Design of a minibinder against CymD

The target was the bacterial sugar ABC transporter ATP-binding protein CymD.

Target sequence: MAAVILRKVEKIYDNGFKAVHGIDLDINDGEFMVFVGPSGCAKSTTLHMIAGLEDVSGGEIYISDRLVNTLPPKDRSIAMVFQNYALYPHKTVFDNMAFGLKMQKRPKEEIKKIVEEVAEKLEISDLLYRKPKEMSGGQRQRVAVGRAIVRKPDVFLFDEPLSNLDAKLRVSMRVKIAQLHQSLKDEGHPATMIYVTHDQIEALTLGDRICVLNQGRIMQVDTPVNLYNHPANRFVAGFIGSPSMNLIDAVVREEDGKLYIDIAKIFGCTYLRINNQYSKRI

Starting binder sequence: EYTEEEKKEAFKKMKKSIRKILSPYFIPLYESDNYMTLPAIFEKPKLIKIGGVEILAKEVALNITNQVKFVDGKPYVKALIILVLPN

Predicted complex (target, then binder):
């Protein structure tokens, strides 16, 4: 069952530029889908059309079996984490997280319980009464994620959420996003996630599947291992694993409480792919 | 010959072993029925030995697939190693 369905979705701007070329995509319920591609590939444009922040020029978008083309963002059961976090600078962390719930006119004690529970999961409970300017980028990012979680949307949309963080913080926040996805699944409320990034390590380590986009077209949608081993075309074959990243086929075995990771001779692979020096050919 | 059920059980056991052995190195695991991903990020670049070759890496991620073969009665699981080098 697909939580998000795109059918022949296209985008043509007023100047005649066709940014998205009639794409078809099914994102399964509870799936973590990652959009990746070079600059100008339309990964953010596609995300924004799903959110209702950009109008489609053609095709249909379905969220939870509802056609959403004419619905404003507030009616699509989505929550978006923007690259710039979009926190209200004059509101506390608590008030930023509670904003949507207050607009729904929920009881104050219910709002407090929800916000405090989410803040504990994100390790920001001691920050609830601070304002965004009193916090690091990583702390602001966690607040933005917390604001999305409290709304309990059907779909989470992440638009390059880690790009403004330093390298070490990007790594730790990547783990926290993966933990969030797993935690929601374990609570019996799996959430569908769509995550836009230009960073291949994020794409290869976070999601169930990766949607590789180029020039407004889907080049391939597959698991990380299949994109590497079975690229559908030359673009994907040249794109995955570049640069500074090394991809190695391997096998894992366990013996006496120890893990052994060997080159994958058992599956007939004898080559190493180091920083694209040895391209794996189809 | 090993059945698909035996392969599924071996994959399930392998995931449990990986989780147990690697959890002290910090990273909470992403997991599905089809694969498991284990990022390990080092405070300092570490030498990692792969197939008799030492490689200095600042990050390693292990993608474990549900493709299982048995060699001498022992399960081997196909994986992808992702290395991020210091340079």
């Amino acid at each position: 069952m697909a939580a998000v369905i795109l059918r022949k979705v296209e985008k043509i701007y007023d100047n005649g530029f066709k940014a998205v070329h009639g794409i078809d995509l099914d994102i399964n319920d509870g799936e973590f889908m990652v959009f990746v591609g070079p600059s100008g590939c339309a990964k953010s444009t596609t995300l924004h059309m799903i959110a209702g922040l950009e109008d489609v020029s053609g095709g249909e978008i379905y969220i939870s079996d509802r056609l959403v083309n004419t619905l404003p963002p507030k009616d699509r059961s989505i929550a978006m984490v923007f690259q710039n976090y979009a926190l209200y600078p004059h509101k506390t962390v608590f008030d930023n997280m509670a904003f949507g719930l207050k607009m729904q006119k929920r009881p104050k004690e219910e709002i407090k319980k929800i916000v405090e529970e989410v803040a504990e999961k994100l390790e920001i409970s001691d920050l609830l009464y601070r304002k965004p300017k009193e916090m690091s980028g990583g702390q602001r990012q966690r607040v933005a994620v917390g604001r999305a979680i409290v709304r309990k949307p059907d779909v989470f949309l992440f638009d390059e959420p880690l790009s403004n963080l330093d390298a070490k913080l990007r790594v730790s926040m990547r783990v926290k996003i993966a933990q969030l996805h797993q935690s929601l699944k374990d609570e019996g409320h799996p959430a569908t996630m769509i995550y836009v990034t230009h960073d291949q390590i994020e794409a290869l380590t976070l999601g169930d599947r990766i949607c590789v986009l180029n020039q407004g077209r889907i080049m391939q949608v597959d698991t990380p291992v299949n994109l590497y081993n079975h690229p559908a075309n030359r673009f994907v074959a040249g794109f995955i694993g570049s640069p500074s990243m090394n991809l190695i086929d391997a096998v894992v075995r366990e013996e006496d409480g120890k893990l052994y990771i060997d080159i994958a001779k058992i599956f007939g692979c004898t080559y190493l792919r180091i920083n694209n020096q040895y391209s794996k050919r189809i | 010959e090993y059945t698909e059920e035996e392969k599924k059980e071996a994959f399930k056991k392998m995931k449990k072993s990986i989780r147990k052995i690697l959890s002290p190195y910090f990273i909470p695991l992403y997991e599905s029925d089809n694969y498991m991903t284990l990022p390990a990020i080092f405070e300092k670049p570490k030498l990692i030995k792969i197939g008799g070759v030492e490689i200095l890496a600042k990050e390693v991620a292990l993608n474990i697939t549900n493709q299982v073969k048995f060699v001498d009665g022992k399960p081997y699981v196909k994986a992808l190693i992702i290395l991020v080098l210091p340079n």

All structures were predicted, and all outcomes were computed from their interfaces rather than measured.

Trial 1. The edits p.Ile21Met + p.Ile82Phe ranked worse than the starting sequence, which remained the working design. Binder Ile21, in the helix, had rested against target Gly257, Lys258 and Leu259, and binder Ile82, in strand 6, against target Leu204, Met245 and Leu247. The variant could not be placed reliably. A longer or bulkier side chain may have fitted poorly at either site.

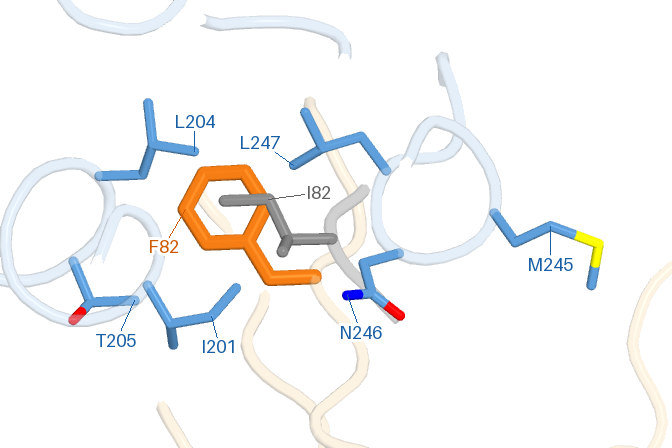
Close-up of p.Ile82Phe, with the old side chain gray, the new one orange and target residues, including Leu204, Met245 and Leu247, blue. Dashes in these pictures mark polar contacts in a single prediction; the description keeps to bonds found in a majority of the models.

Trial 2. With p.Ser17Gly + p.Val71Phe, the ranking was essentially unchanged, and neither edit was kept. Glycine in the binder's helix gave up most of the contact with target Glu254, and phenylalanine in strand 5 lost valine's contact with target Ile266. Binder Lys69 also left Ile266, while binder Lys78 gained a salt bridge to target Asp249. The gains and losses may have offset each other.

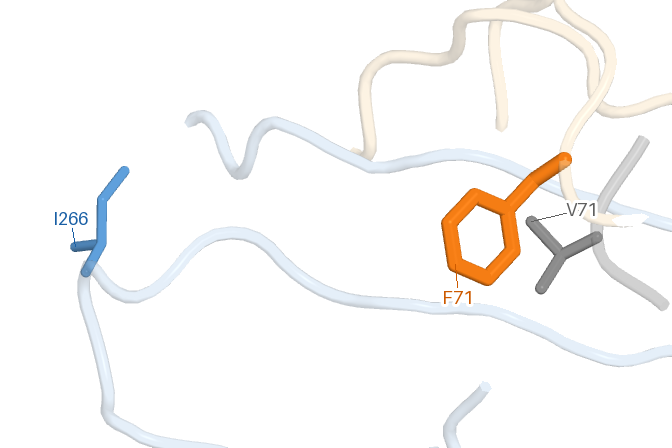
The p.Val71Phe edit with target Ile266.

Trial 3. The pair p.Lys69Glu + p.Tyr76Pro ranked worse and was dropped. Binder Lys69, in strand 5, had hydrogen-bonded to the backbone of target Ile266, and binder Tyr76 had covered target Val251, Arg253 and Ile266. No dependable complex emerged. Proline removed the aromatic ring and could have distorted strand 6, which paired with a target strand, although the charge reversal may also have contributed.

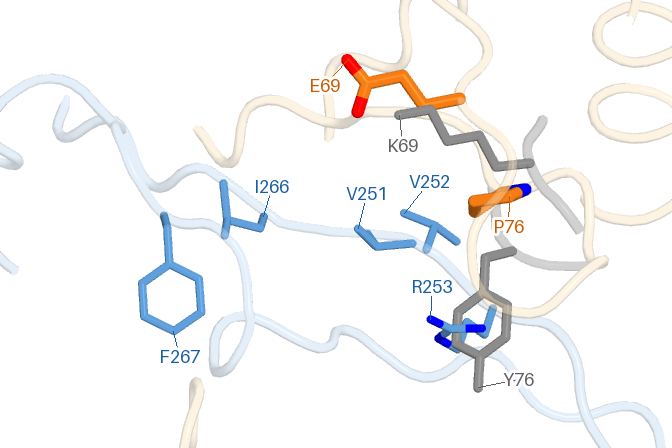
The p.Tyr76Pro and p.Lys69Glu edits with target Val251, Arg253, Ile266 and Phe267.

Trial 4. The variant p.Lys69Ile + p.Leu85Asn ranked better and became the working design. Binder Leu85, just beyond strand 6, had simply leaned on target Asn246. Asparagine hydrogen-bonded to that residue and added a backbone-to-backbone bond with target Ser244, suggesting that a small amide suited this polar site. Binder Ile69 lost the lysine's contacts with target Ile266 and Phe267. Elsewhere, binder Gln67 and Lys78 gained polar links to target Asn226 and Asp249, respectively. Neither edit was tested alone.

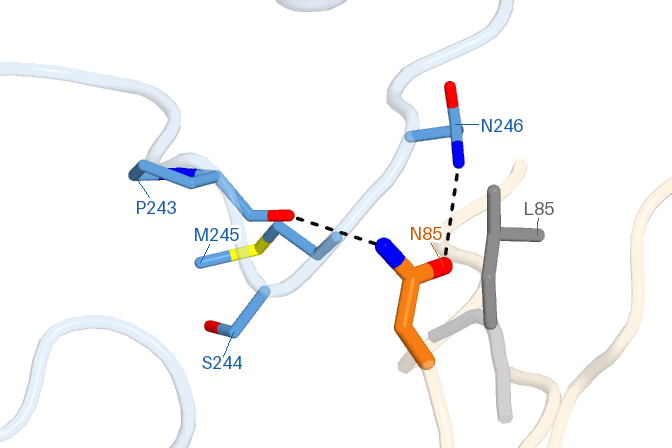
The p.Leu85Asn edit with target Pro243, Ser244, Met245 and Asn246.

Trial 5. Combining p.Tyr30Asn + p.Pro75Glu + p.Ala79Leu + p.Leu83Trp gave a design that ranked far worse and was discarded. Binder Ala79 and Leu83 had formed backbone hydrogen bonds from strand 6 to target Ala250 and Asn246. Binder Tyr30 had touched target Ala178, while binder Pro75 had been peripheral. The variant's position was uncertain, but enlarged side chains may have obstructed the strand pairing.

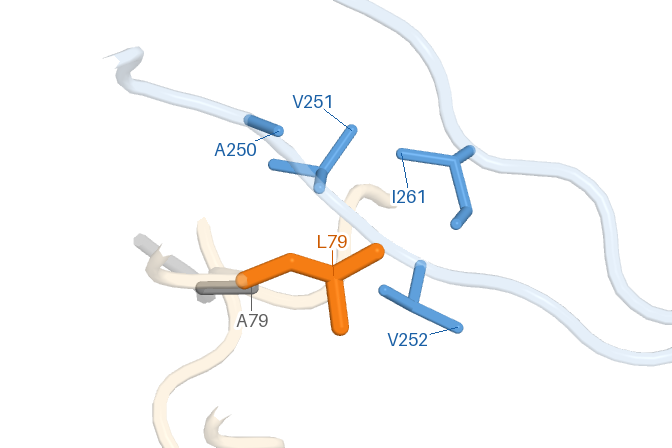
The p.Ala79Leu edit, overlaid on the earlier design's pose, with target Ala250, Val252 and Ile261.

Trial 6. The edits p.Ala79Trp + p.Asn85Val + p.Asn87Thr ranked far worse and were not retained. No convincing arrangement was predicted. Tryptophan may have been too large where binder Ala79 had paired with target Ala250, and valine lacked the amide that binder Asn85 had offered target Asn246. Binder Asn87, at the chain's end, had only grazed target Ser244.

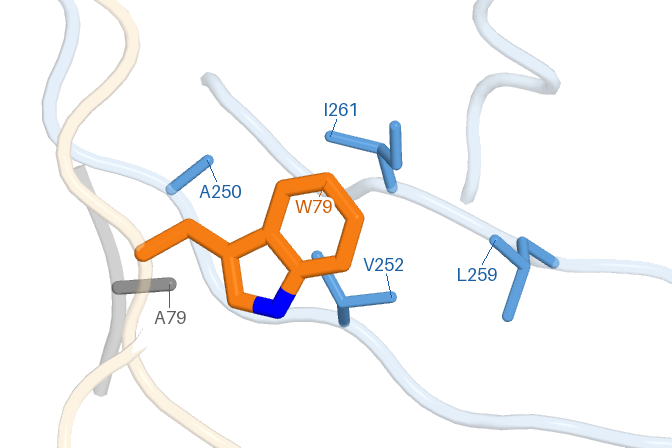
The p.Ala79Trp edit with target Ala250, Val252, Leu259 and Ile261.

Trial 7. With p.Tyr35Gly + p.Gly51Trp + p.Lys78Ile, the binder ranked worse, and the working design stood. Binder Trp51 reached from a loop to a patch including target Ile263, Tyr271 and Leu272. However, glycine in strand 2 lost tyrosine's hydrogen bond to the backbone of target Gly207, and isoleucine in strand 6 lost the salt bridge to target Asp249. The added packing apparently did not compensate.

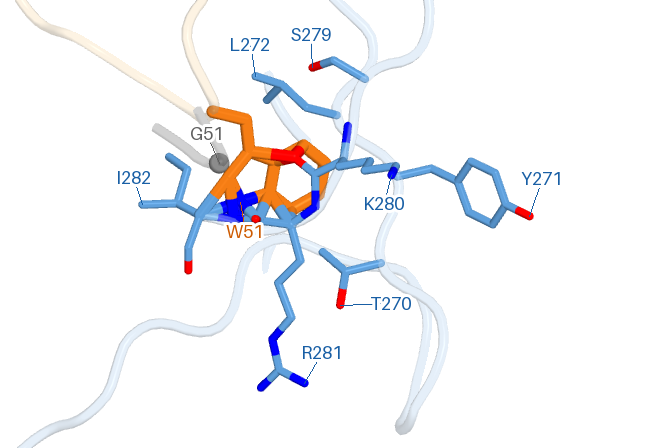
The p.Gly51Trp edit with target Thr270, Tyr271, Leu272 and Ile282.

Trial 8. The set p.Leu22Met + p.Leu62Gln + p.Lys74Ile ranked far worse and was rejected. Binder Leu22 had sat against target Leu259, and binder Leu62 had lightly touched target Val252 and Ile261. Binder Lys74 had formed a salt bridge with target Glu255, despite the like charge of target Arg253 nearby. The variant had no reliable placement. Losing that bridge or putting a polar group in hydrophobic surroundings could have been responsible.

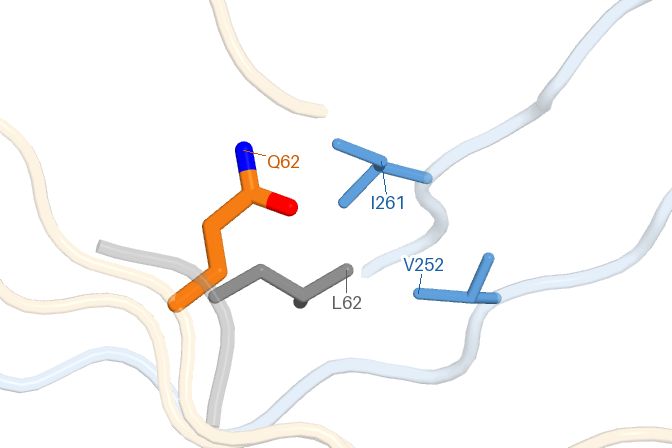
The p.Leu62Gln edit with target Val252 and Ile261.

Trial 9. After p.Met14Ala + p.Ile41Thr + p.Tyr76Leu + p.Asn85Leu, the design ranked far worse and was set aside. Binder Met14 had lain along target Val252 to Glu254, binder Ile41 against target Val171, and binder Tyr76 against target Val251 and Arg253. Each replacement offered less packing surface, and leucine removed the binder's amide beside target Asn246. The predicted complex was too uncertain to show which loss mattered.

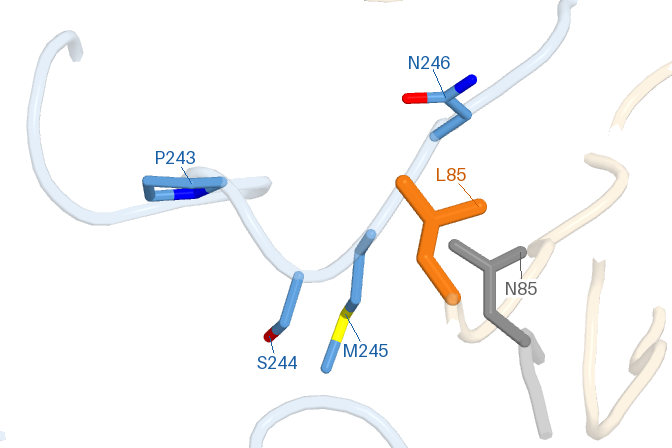
The p.Asn85Leu edit with target Pro243 through Asn246.

Trial 10. The edits p.Tyr30Gln + p.Tyr35Lys + p.Lys58Ala + p.Ala61Asp ranked far worse and were not kept. The binder's tyrosines had contacted target Ala178, Gly207 and Asp208, while binder Lys58 and Ala61, in strand 4, had skimmed target Ala167 and Thr205. No trustworthy complex resulted. Partly burying new charges at binder positions 35 and 61 was one possible cost.

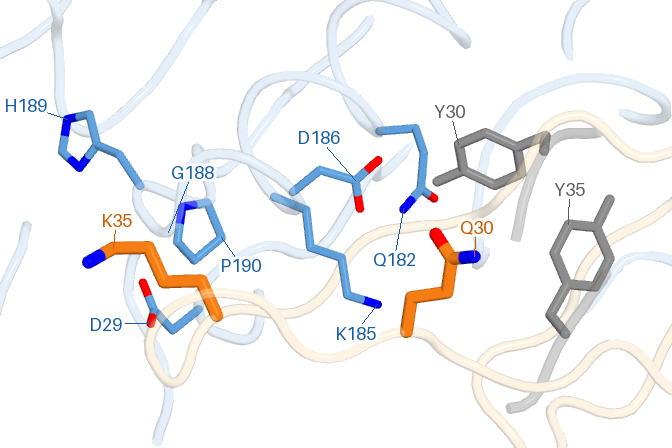
The p.Tyr35Lys and p.Tyr30Gln edits, overlaid on the earlier design's pose, with target Gln182, Lys185, Asp186 and His189.

Trial 11. The variant p.Asp33Thr + p.Ile81Ser ranked far worse, leaving the working design unchanged. Binder Asp33, in a loop, had formed a salt bridge with target Lys185. Binder Ile81 had paired its backbone with target Ile248 and rested on target Ala250. The variant's orientation was unresolved. Threonine removed the charge, and the small, polar serine probably supported strand 6 less well than isoleucine.

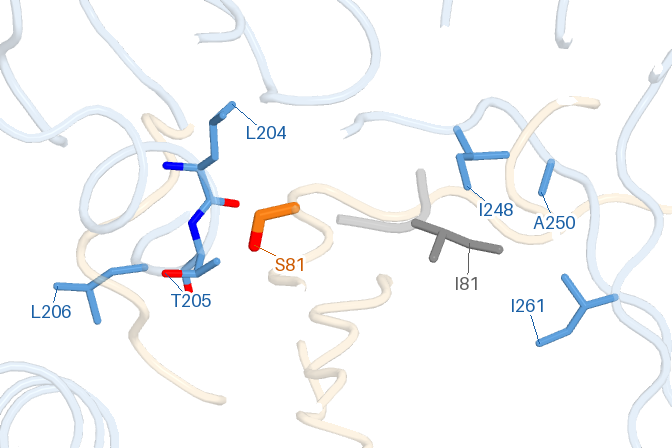
The p.Ile81Ser edit, overlaid on the earlier design's pose, with target Ile248, Ala250 and Ile261.

Trial 12. With p.Tyr30Gln + p.Ala61Tyr + p.Lys78Arg, the binder ranked better, and all three edits were carried forward. Binder Tyr61 reached much farther than alanine, contacting target Val171, Ile201 and Thr205 and hydrogen-bonding to target Arg174, which lost its salt bridge to binder Glu59. A ring with a polar tip plausibly suited this mixed surface. Binder Gln30, in strand 1, stayed against target Ala178 and bonded to the backbone of target Thr205, while binder Arg78 preserved the bridge to target Asp249. The individual contributions were not separated.

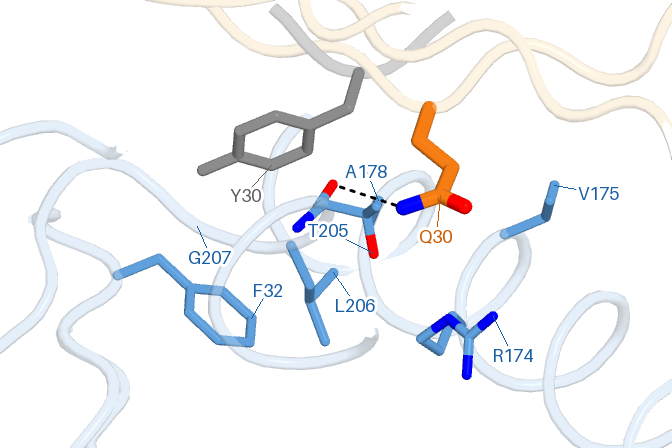
The p.Tyr30Gln edit with target Arg174, Val175, Ala178 and Thr205.

Trial 13. The combination p.Ser17Lys + p.Tyr35Phe + p.Ile41Leu ranked worse and was dropped. Binder Lys17 added a salt bridge to target Glu254, and binder Leu41 maintained contact with target Val171. Binder Phe35, lacking a hydroxyl, lost the hydrogen bond to target Gly207, and binder Gln30 switched its bond from target Thr205 to Leu206. These changes may have outweighed the new charge pair.

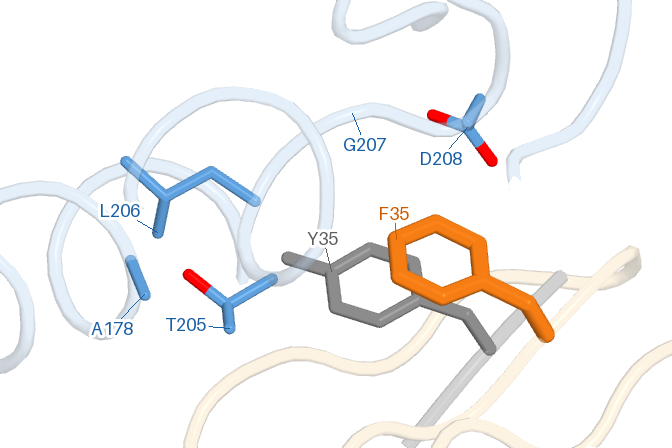
The p.Tyr35Phe edit with target Leu206, Gly207 and Asp208.

Trial 14. Introducing p.Leu29His + p.Pro39Asn + p.Val53Thr produced a design that ranked far worse and was discarded. Binder His29, in strand 1, gained contacts with target Val175, Ala178 and the Thr205 backbone. Binder Asn39, in strand 2, lost proline's contact with target Val171, and binder position 53 still had no consistent partner. The binder shifted, and its Gln30 lost its bond to target Thr205, so the new contacts may have reflected a less favorable arrangement overall.

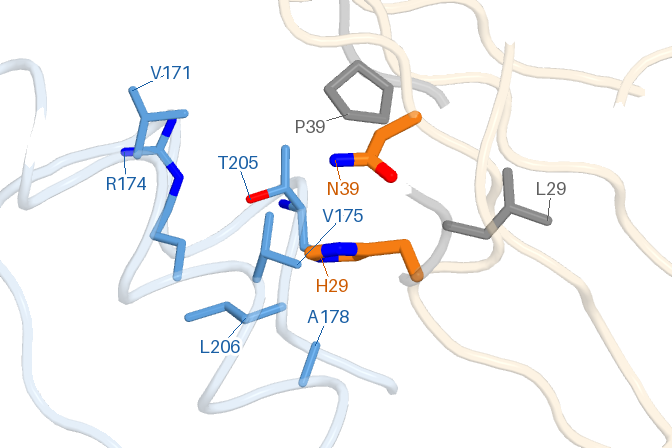
The p.Leu29His and p.Pro39Asn edits with target Val171, Val175, Ala178 and Thr205.

Trial 15. The pair p.Gly51Ile + p.Asn85Gln ranked far worse and was not adopted. Binder Ile51 settled against target Ile263. Binder Gln85 kept the backbone pairing with target Ser244 and the bond to target Asn246, but lost asparagine's packing and additional hydrogen bond at Ser244. Binder Gln30 and Asn34 also lost bonds to target Thr205 and Asp208. The longer amide may have fitted less well, though the contacts did not clearly explain so large a decline.

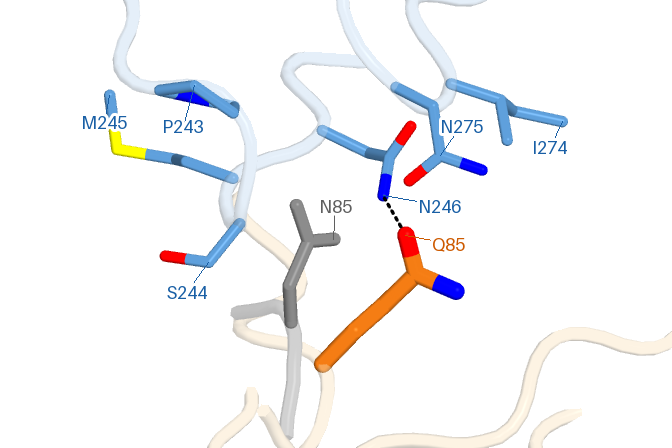
The p.Asn85Gln edit with target Pro243, Ser244 and Asn246.

Trial 16. The edits p.Ser17Lys + p.Pro39Ala + p.Asn63Arg + p.Ile69Tyr ranked better and entered the working design. Binder Arg63, replacing a scarcely engaged asparagine in strand 4, hydrogen-bonded to the backbone of target Gly207 and Asp208 and lay against target Pro224. Its length and hydrogen-bond donors probably suited that loop. Binder Tyr69 gained contact with target Val251, and binder Lys17 bridged to target Glu254, while binder Ala39 left target Val171. No single edit could be credited, and the same lysine had not secured a gain in trial 13.

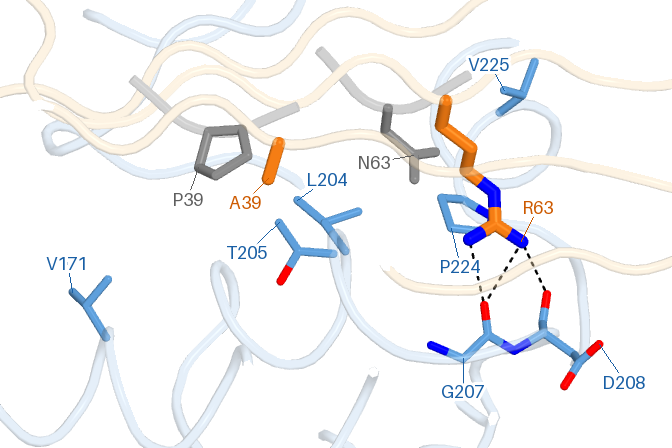
The p.Asn63Arg and p.Pro39Ala edits with target Val171, Gly207, Asp208 and Pro224.

Trial 17. With p.Ala39Val + p.Gly51Asn, the variant ranked about level with the working design, which was retained. Binder Val39 only brushed target Val175, and binder Asn51, like the glycine before it, made marginal contact with target Ile263. Both substitutions appeared to be tolerated at the rim of the interface.

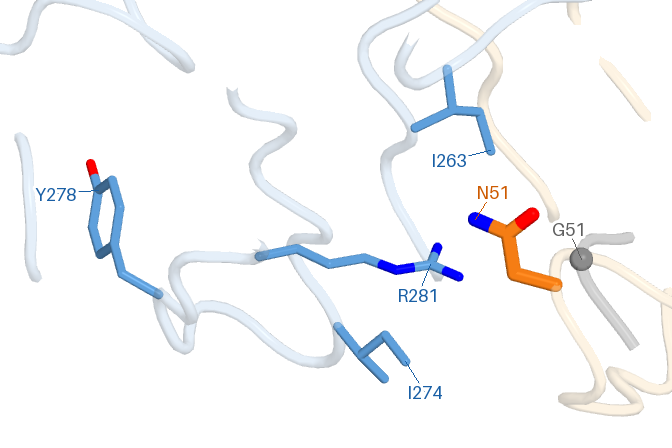
The p.Gly51Asn edit with target Ile263, Ile274, Tyr278 and Arg281.

The best design came from trial 16. It ranked far better than the start, had a confidently predicted interface, and carried p.Ser17Lys + p.Tyr30Gln + p.Pro39Ala + p.Ala61Tyr + p.Asn63Arg + p.Lys69Tyr + p.Lys78Arg + p.Leu85Asn.

Final binder sequence: EYTEEEKKEAFKKMKKKIRKILSPYFIPLQESDNYMTLAAIFEKPKLIKIGGVEILAKEVYLRITNQVYFVDGKPYVRALIILVNPN

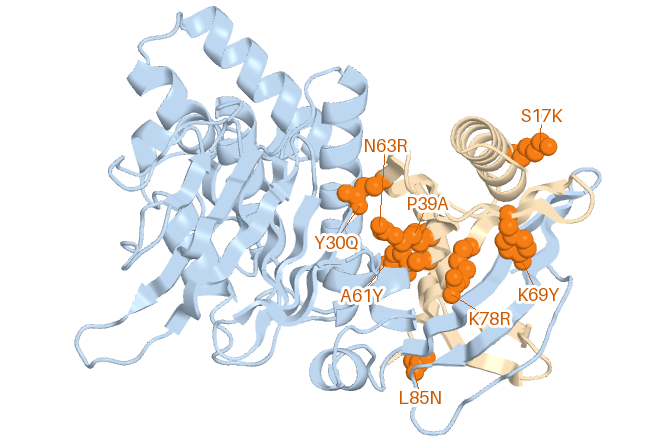
The final complex, with the target pale blue, the binder pale orange and side chains that differ from the start as orange spheres.

The predictions favored a binder whose Val77, Ala79, Ile81 and Leu83 paired their backbones with target Val252, Ala250, Ile248 and Asn246, with binder Asn85 extending the pairing to target Ser244. The preferred binder strand had an aromatic residue at position 76, a small one at 79 and aliphatic ones from 80 to 84. Its positive charges at 74 and 78 faced target Glu255 and Asp249. In the binder's helix, Ile18, Ile21 and Leu22 covered target Leu259, while Met14 and Lys17 met target Glu254.

Beside the strand, the predictions favored long side chains able to form hydrogen bonds, although these arrived in groups. Binder Tyr61 engaged target Arg174 and Thr205, while binder Gln30 and Arg63 bonded to the backbone around target Gly207, next to the binder's original Tyr35.

Designs ranked worse whenever their edits included enlarging binder Ala79, replacing binder Tyr35 or Asn85, or putting proline at binder position 76 or serine at 81. Those changes appeared best avoided, though none was tested alone. Extra hydrophobic contact from binder position 51 was not enough to improve predicted binding when established polar contacts were lost alongside it.